Target, a DUF1320 domain-containing protein from an Ignavibacteria bacterium: MYSSREDFDKVINNDDLAALTGEQGDESLFAAIESADSIIDGYLSSVCTVLPLVNVPPVIRQLSIDIGLYNLHTRVQFKDIPEWVSKKYDNAIKMLRSISKGELILPGIIPEERLSKIIIGSDEKRTFK

Starting design, an 86-residue minibinder: SERERRRVLRRFRRYRRLLRRLIREYEEEEEEEEDEEEEEEYENAEMLLTAANLLIDYFEETNESPEVMARYLRQFERFYRRLLGQ

Structure prediction before any mutation:
Amino acid sequence: MYSSREDFDKVINNDDLAALTGEQGDESLFAAIESADSIIDGYLSSVCTVLPLVNVPPVIRQLSIDIGLYNLHTRVQFKDIPEWVSKKYDNAIKMLRSISKGELILPGIIPEERLSKIIIGSDEKRTFK
Amino acid sequence: SERERRRVLRRFRRYRRLLRRLIREYEEEEEEEEDEEEEEEYENAEMLLTAANLLIDYFEETNESPEVMARYLRQFERFYRRLLGQ
């Protein structure tokens, strides 16, 4: 939904992807992506009124890739998860937490109408003389 | 207005340079010693650099107004200070 097979082809070679997905192939990948997107939607629910996102911002696509890649690695029982995969996952969750709290604001996550109202509406009520 | 856009972008790019330098310095010190506080600062710097790169790329590819861009810059700066203590 937020990312695709083509996105994963750019970050991991075919042999490694095949090893992670196993006999189920792309079915395992799509399940990992769906799980990643559910996590993302959970965090975005506090700041977005319309979910799932229709127009996926590049930042959300990247988060879906990072979390989905981690999810793929957690299904392989006999190998440690590579540090770079774990770091990307940890950074993605930290970023989502910050977005959920309203501390980090990135383009395409908050409707433009709401952003404009935040900018405009805060100063009109102060008329102390 | 195009002048104002470039001004905001230059400030984002300054943060990107600062974060790249900070990350490089942590990587050099990490070879000598490593503790949990330095690792957390390193991870925060990497997340901030990722956010800065995403914002710069977005603004270079779109025609957002300088007022909207400045709003994102102020929020980024607040977030930067929260995570890195400066």

The site combined a nonpolar patch on the target, including Val59, Met95 and the loop from Leu104 to Pro107, with charged residues such as Lys87, Lys94 and Glu103. The binder faced it with helices 2 and 3. All structures were predicted, and every verdict on binding came from computed assessment of their interfaces rather than from measurement.

## Round 1: Val68Glu

Val68Glu, in binder helix 3, left predicted binding about the same. Neither valine nor glutamate kept up a contact with the target, which probably explained why a new charge was tolerated. The starting design remained the baseline.

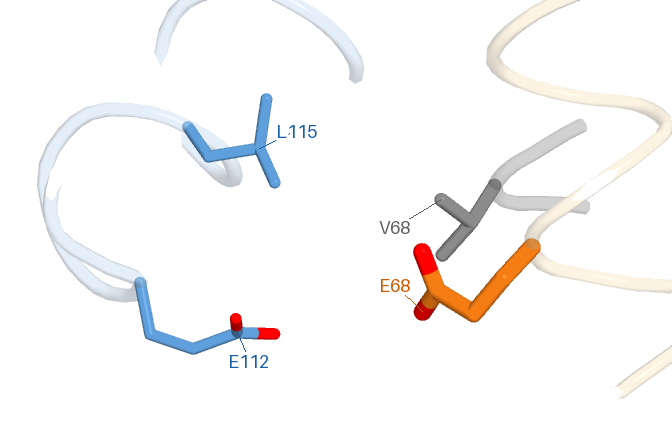
Val68Glu near target Glu112 and Leu115, with the old side chain in gray, the new one in orange and target residues in blue. The close-ups each come from a single predicted structure, whose polar contacts are dashed; the text counts only contacts that most of the models share.

## Round 2: Glu43Leu

With Glu43Leu in helix 2, the binder was about as likely to bind, by the model. Glutamate had formed a salt bridge with target Lys94, whereas leucine rested against Asp90 and Lys94. Either the bridge contributed little or the new packing made up for it. The substitution was not retained.

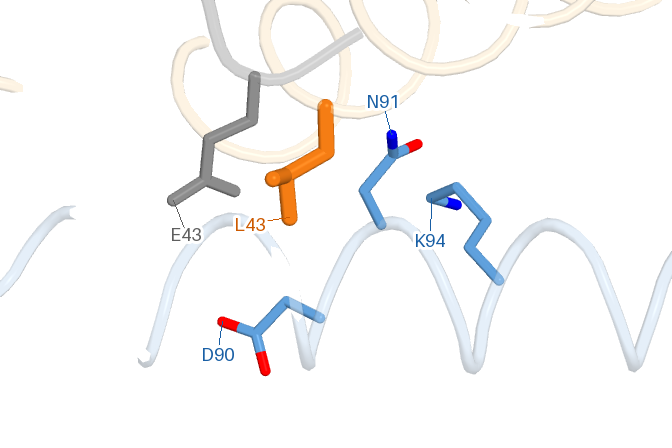
Glu43Leu with target Asp90, Asn91 and Lys94.

## Round 3: Met47Glu

Met47Glu, also in helix 2, was predicted to bind far worse. Methionine had packed against target Lys94 and Met95, but the variant could not be placed confidently on the target. Burying a carboxylate in a partly nonpolar site was a plausible cost, even with a lysine nearby. Met47 was kept.

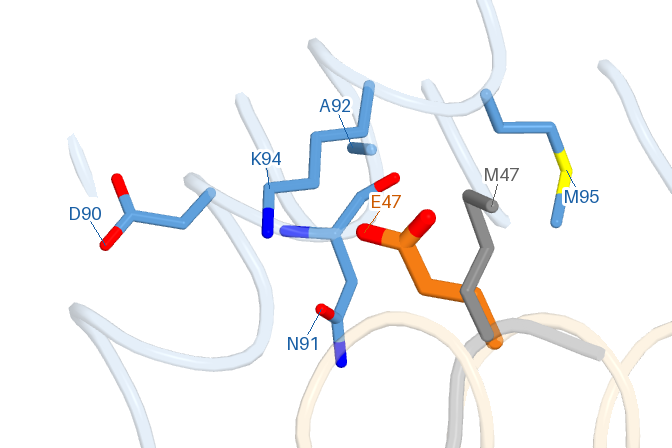
Met47Glu laid onto the earlier design's pose, with target Asp90, Asn91, Ala92, Lys94 and Met95.

## Round 4: Phe79Leu

Phe79Leu in helix 3 made the design more likely to bind, by the model. Phenylalanine had touched target Ser98, Glu103 and Leu104, and leucine retained Glu103 and Leu104. The smaller side chain may have fitted more easily against the loop, although the contacts alone did not account for the gain. This variant became the baseline.

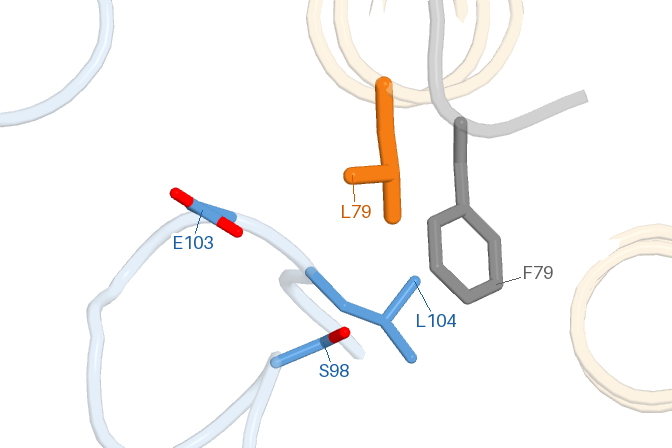
Phe79Leu with target Ser98, Glu103 and Leu104.

## Round 5: Arg74Tyr

Predicted binding improved with Arg74Tyr in helix 3. Arginine's salt bridge to target Asp123 gave way to tyrosine packing on Ile119 and Ile120, and binder Arg71 gained contact with target Ser116. Covering nonpolar side chains with a ring may have been worth more than an ion pair competing with water. Tyr74 joined Leu79 in the baseline.

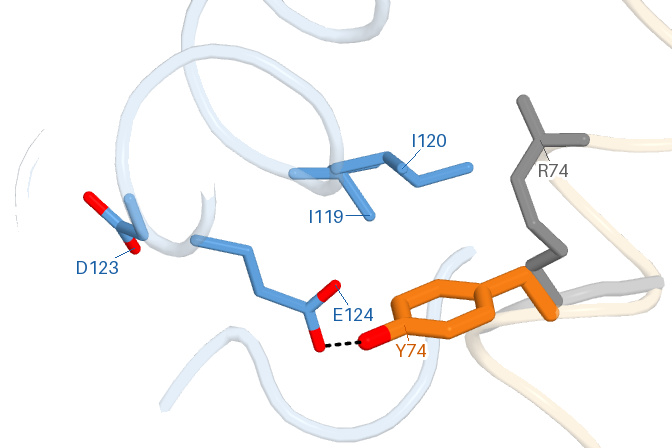
Arg74Tyr with target Ile119, Ile120, Asp123 and Glu124.

## Round 6: Tyr72Gln

Tyr72Gln in helix 3 left the binder far less likely to bind, by the model. The tyrosine had lain across target Ile105, Leu106, Pro107 and Leu115, and with glutamine no reliable bound arrangement emerged. A smaller, polar side chain presumably could not replace the ring on this hydrophobic surface. The baseline kept Tyr72.

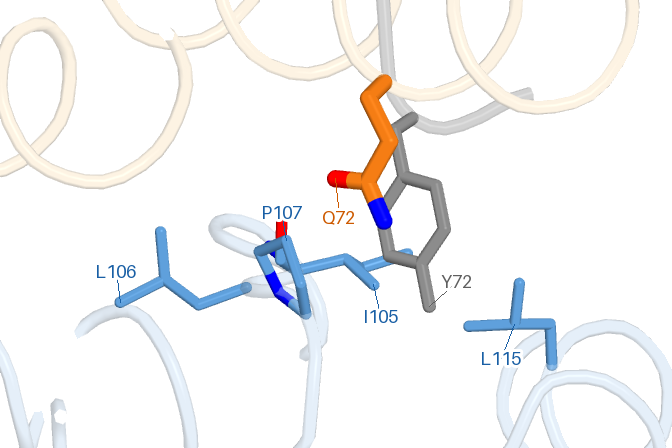
Tyr72Gln with target Ile105, Leu106, Pro107 and Leu115.

## Round 7: Met47Gln

The Met47Gln variant was predicted to bind far worse. In the baseline, Met47 packed on target Lys94 and Met95 and made a backbone hydrogen bond to Asn91; with glutamine, the binder's placement became uncertain. Because glutamine is neutral and close to methionine in length, charge alone seemed unlikely to explain this position's sensitivity. The substitution was dropped.

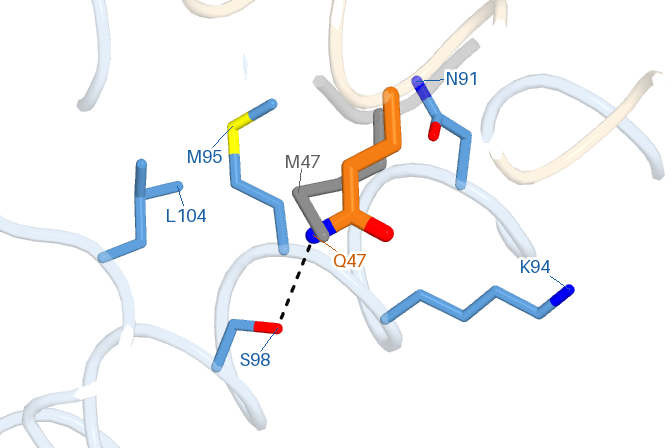
Met47Gln with target Asn91, Lys94, Met95, Ser98 and Leu104.

## Round 8: Gln75Asn

Gln75Asn in helix 3 made no appreciable difference to predicted binding. Asparagine preserved glutamine's packing on target Ile105 and added hydrogen bonds to the backbone of Glu103 and Ile105. Such bonds replace ones made with water, so their net benefit may have been small. Gln75 stayed.

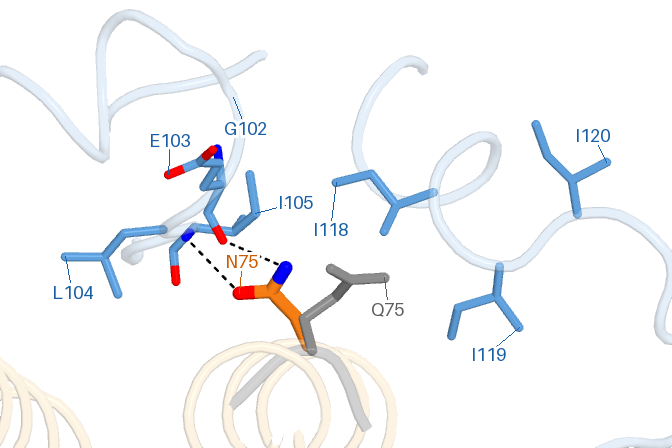
Gln75Asn beside the target stretches Gly102 to Ile105 and Ile118 to Ile120.

## Round 9: Met47Leu

Met47Leu produced a design far less likely to bind, by the model. Leucine still packed on target Lys94 and Met95, but the backbone hydrogen bond to Asn91 disappeared. Binder Thr50 also lost its hydrogen bond to Asn91, and binder Ala51 lost contact with target Leu104.

Together with the glutamate and glutamine variants, this suggested that the site needed a side chain both nonpolar and flexible, with leucine's branching perhaps disturbing how the helix sat. Methionine was again retained.

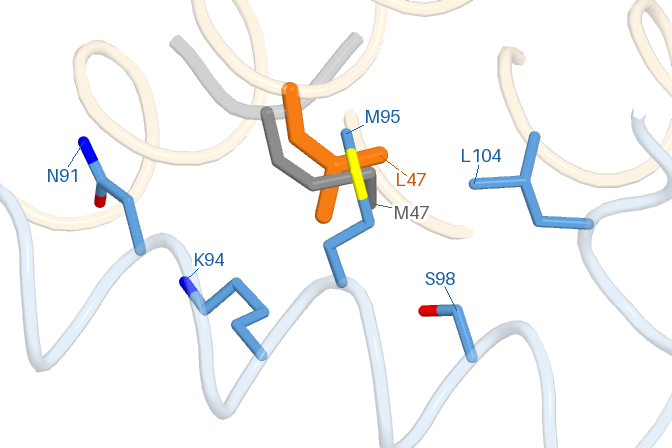
Met47Leu with target Asn91, Lys94, Met95, Ser98 and Leu104.

## Round 10: Leu55Ile

Predicted binding was far worse after Leu55Ile in helix 2. Leucine had reached target Leu106 and Pro107, while isoleucine reached only Leu106. The backbone hydrogen bond from binder Met47 to target Asn91 was lost too, and relief of a like-charge approach between binder Glu64 and target Glu112 did not compensate. As the side chains are isomers, shape was the likely cause: isoleucine branches closer to the backbone. Leu55 was kept.

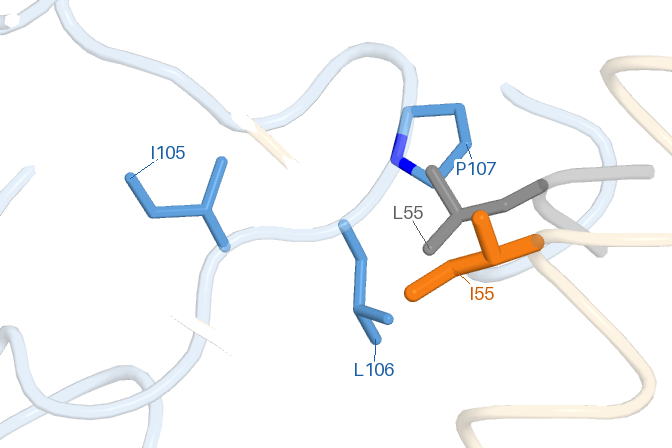
Leu55Ile with target Ile105, Leu106 and Pro107.

## Round 11: Tyr58Ile

The design carrying Tyr58Ile in helix 2 was predicted to bind far worse. Both side chains touched target Pro107. Binder Phe59 gained contact with that proline, while binder Arg71 lost target Ser116. These shifts did not explain so large a drop, though a flat aromatic face often suits a proline ring better than a branched chain does. The baseline was unchanged.

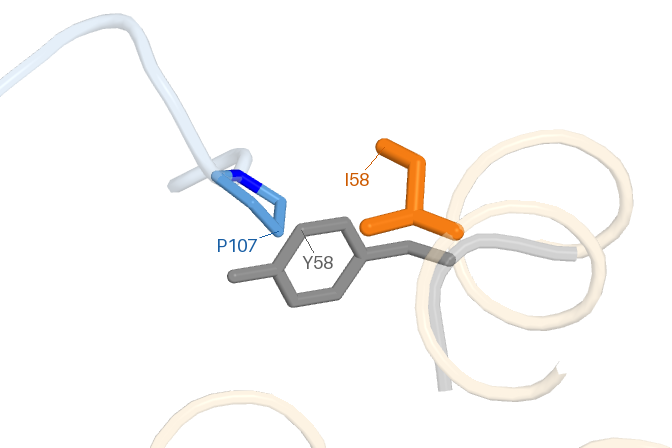
Tyr58Ile with target Pro107.

## Round 12: Leu54Tyr

By the model, Leu54Tyr in helix 2 made binding more likely. Leucine had touched only target Val59, whereas tyrosine spanned Pro57, Val59, Leu106 and Pro107 and hydrogen-bonded to the Pro107 backbone. The ring appeared to fill space that leucine had left open, outweighing the loss of contact between binder Arg71 and target Ser116. The new baseline carried Tyr54, Tyr74 and Leu79.

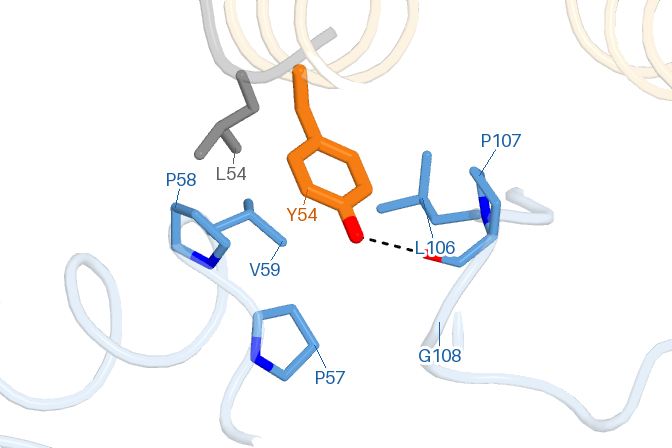
Leu54Tyr beside the target stretches Pro57 to Val59 and Leu106 to Gly108.

## Round 13: Tyr54Gln

Tyr54Gln was predicted to bind worse than the new baseline. Glutamine packed on target Val59 and hydrogen-bonded to its backbone, but gave up Pro57, Leu106 and Pro107. Leucine and glutamine had both been confined to Val59, which suggested that tyrosine's advantage lay in its reach across the patch, rather than in hydrogen bonding alone. Tyr54 was retained.

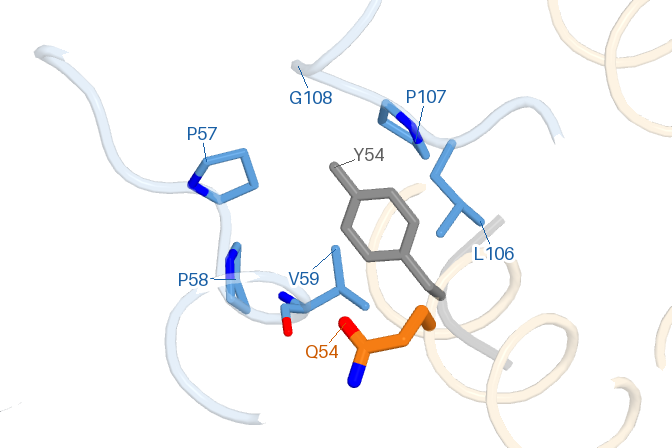
Tyr54Gln beside the target stretches Pro57 to Val59 and Leu106 to Gly108.

## Round 14: Tyr42Glu

With Tyr42Glu in helix 2, the binder was less likely to bind, by the model. Tyrosine had only grazed target Lys87, and glutamate formed a salt bridge with it. Elsewhere, binder Gln75 gained a hydrogen bond to the target's Ile105 backbone, but binder Leu79 came away from Glu103 and Leu104. That lost packing may have cost more than the polar contacts supplied. The substitution was set aside.

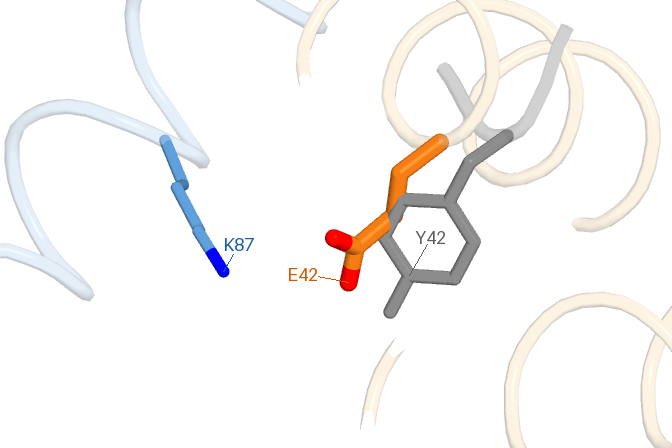
Tyr42Glu with target Lys87.

## Round 15: Glu43Gln

Predicted binding was essentially unchanged by Glu43Gln. In this baseline, Glu43 packed against target Lys94 without a salt bridge, and glutamine did the same. As with leucine earlier, the result implied that a negative charge was dispensable here. Glu43 remained in place.

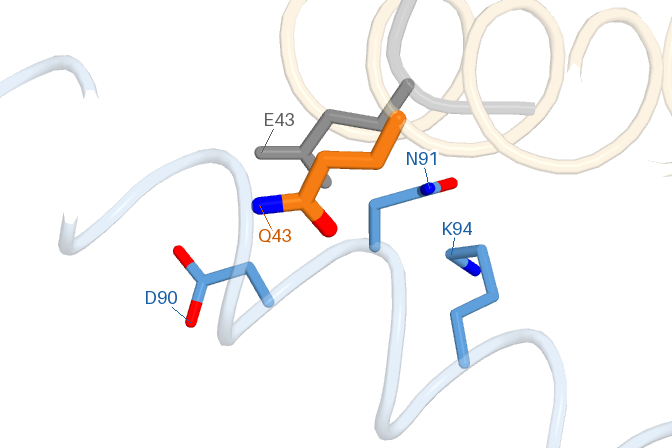
Glu43Gln with target Asp90, Asn91 and Lys94.

## Round 16: Glu64Asp

Glu64Asp, in the loop between helices 2 and 3, was predicted to bind about as well as the baseline. Glutamate had no persistent target contact, while aspartate sat near the like-charged target Glu112. Any repulsion was apparently weak, perhaps screened by water. The substitution was not carried forward.

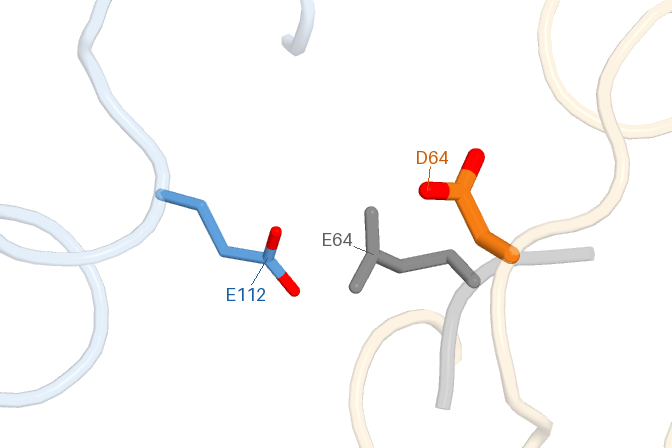
Glu64Asp with target Glu112.

## Final design and target preferences

The best design was the baseline from round 12, which combined Phe79Leu, Arg74Tyr and Leu54Tyr: SERERRRVLRRFRRYRRLLRRLIREYEEEEEEEEDEEEEEEYENAEMLLTAANYLIDYFEETNESPEVMARYLYQFERLYRRLLGQ

It was predicted to bind far better than the starting design, and its interface was modelled with confidence. Tyr74 was not among its consistent contacts, so the explanation for that substitution's benefit remained tentative.

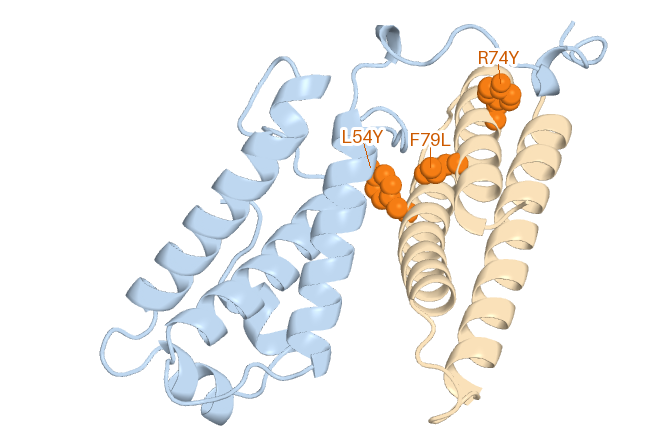
The final complex, with the target in pale blue, the binder in pale orange and the side chains that differ from the start as orange spheres.

The predictions favored close, largely nonpolar coverage of the target loop from Leu104 to Pro107. On the binder, that meant tyrosine at 54 to link Pro57 and Val59 with the loop, leucine at 55 against Leu106 and Pro107, tyrosine at 58 on Pro107, and tyrosine at 72 across Ile105 to Pro107 and Leu115. Position 47 called for flexible, nonpolar methionine against target Lys94 and Met95. Leucine was preferred to phenylalanine at 79, and tyrosine to arginine at 74. Positions 43, 64, 68 and 75 tolerated the substitutions tried, without gain.

The predictions argued against polar replacements at 47, 54 and 72, and against assuming that hydrophobic residues were interchangeable, given the losses with leucine at 47 and isoleucine at 55 and 58. They also discouraged pursuing salt bridges or hydrogen bonds at the expense of packing, as happened with glutamate at 42.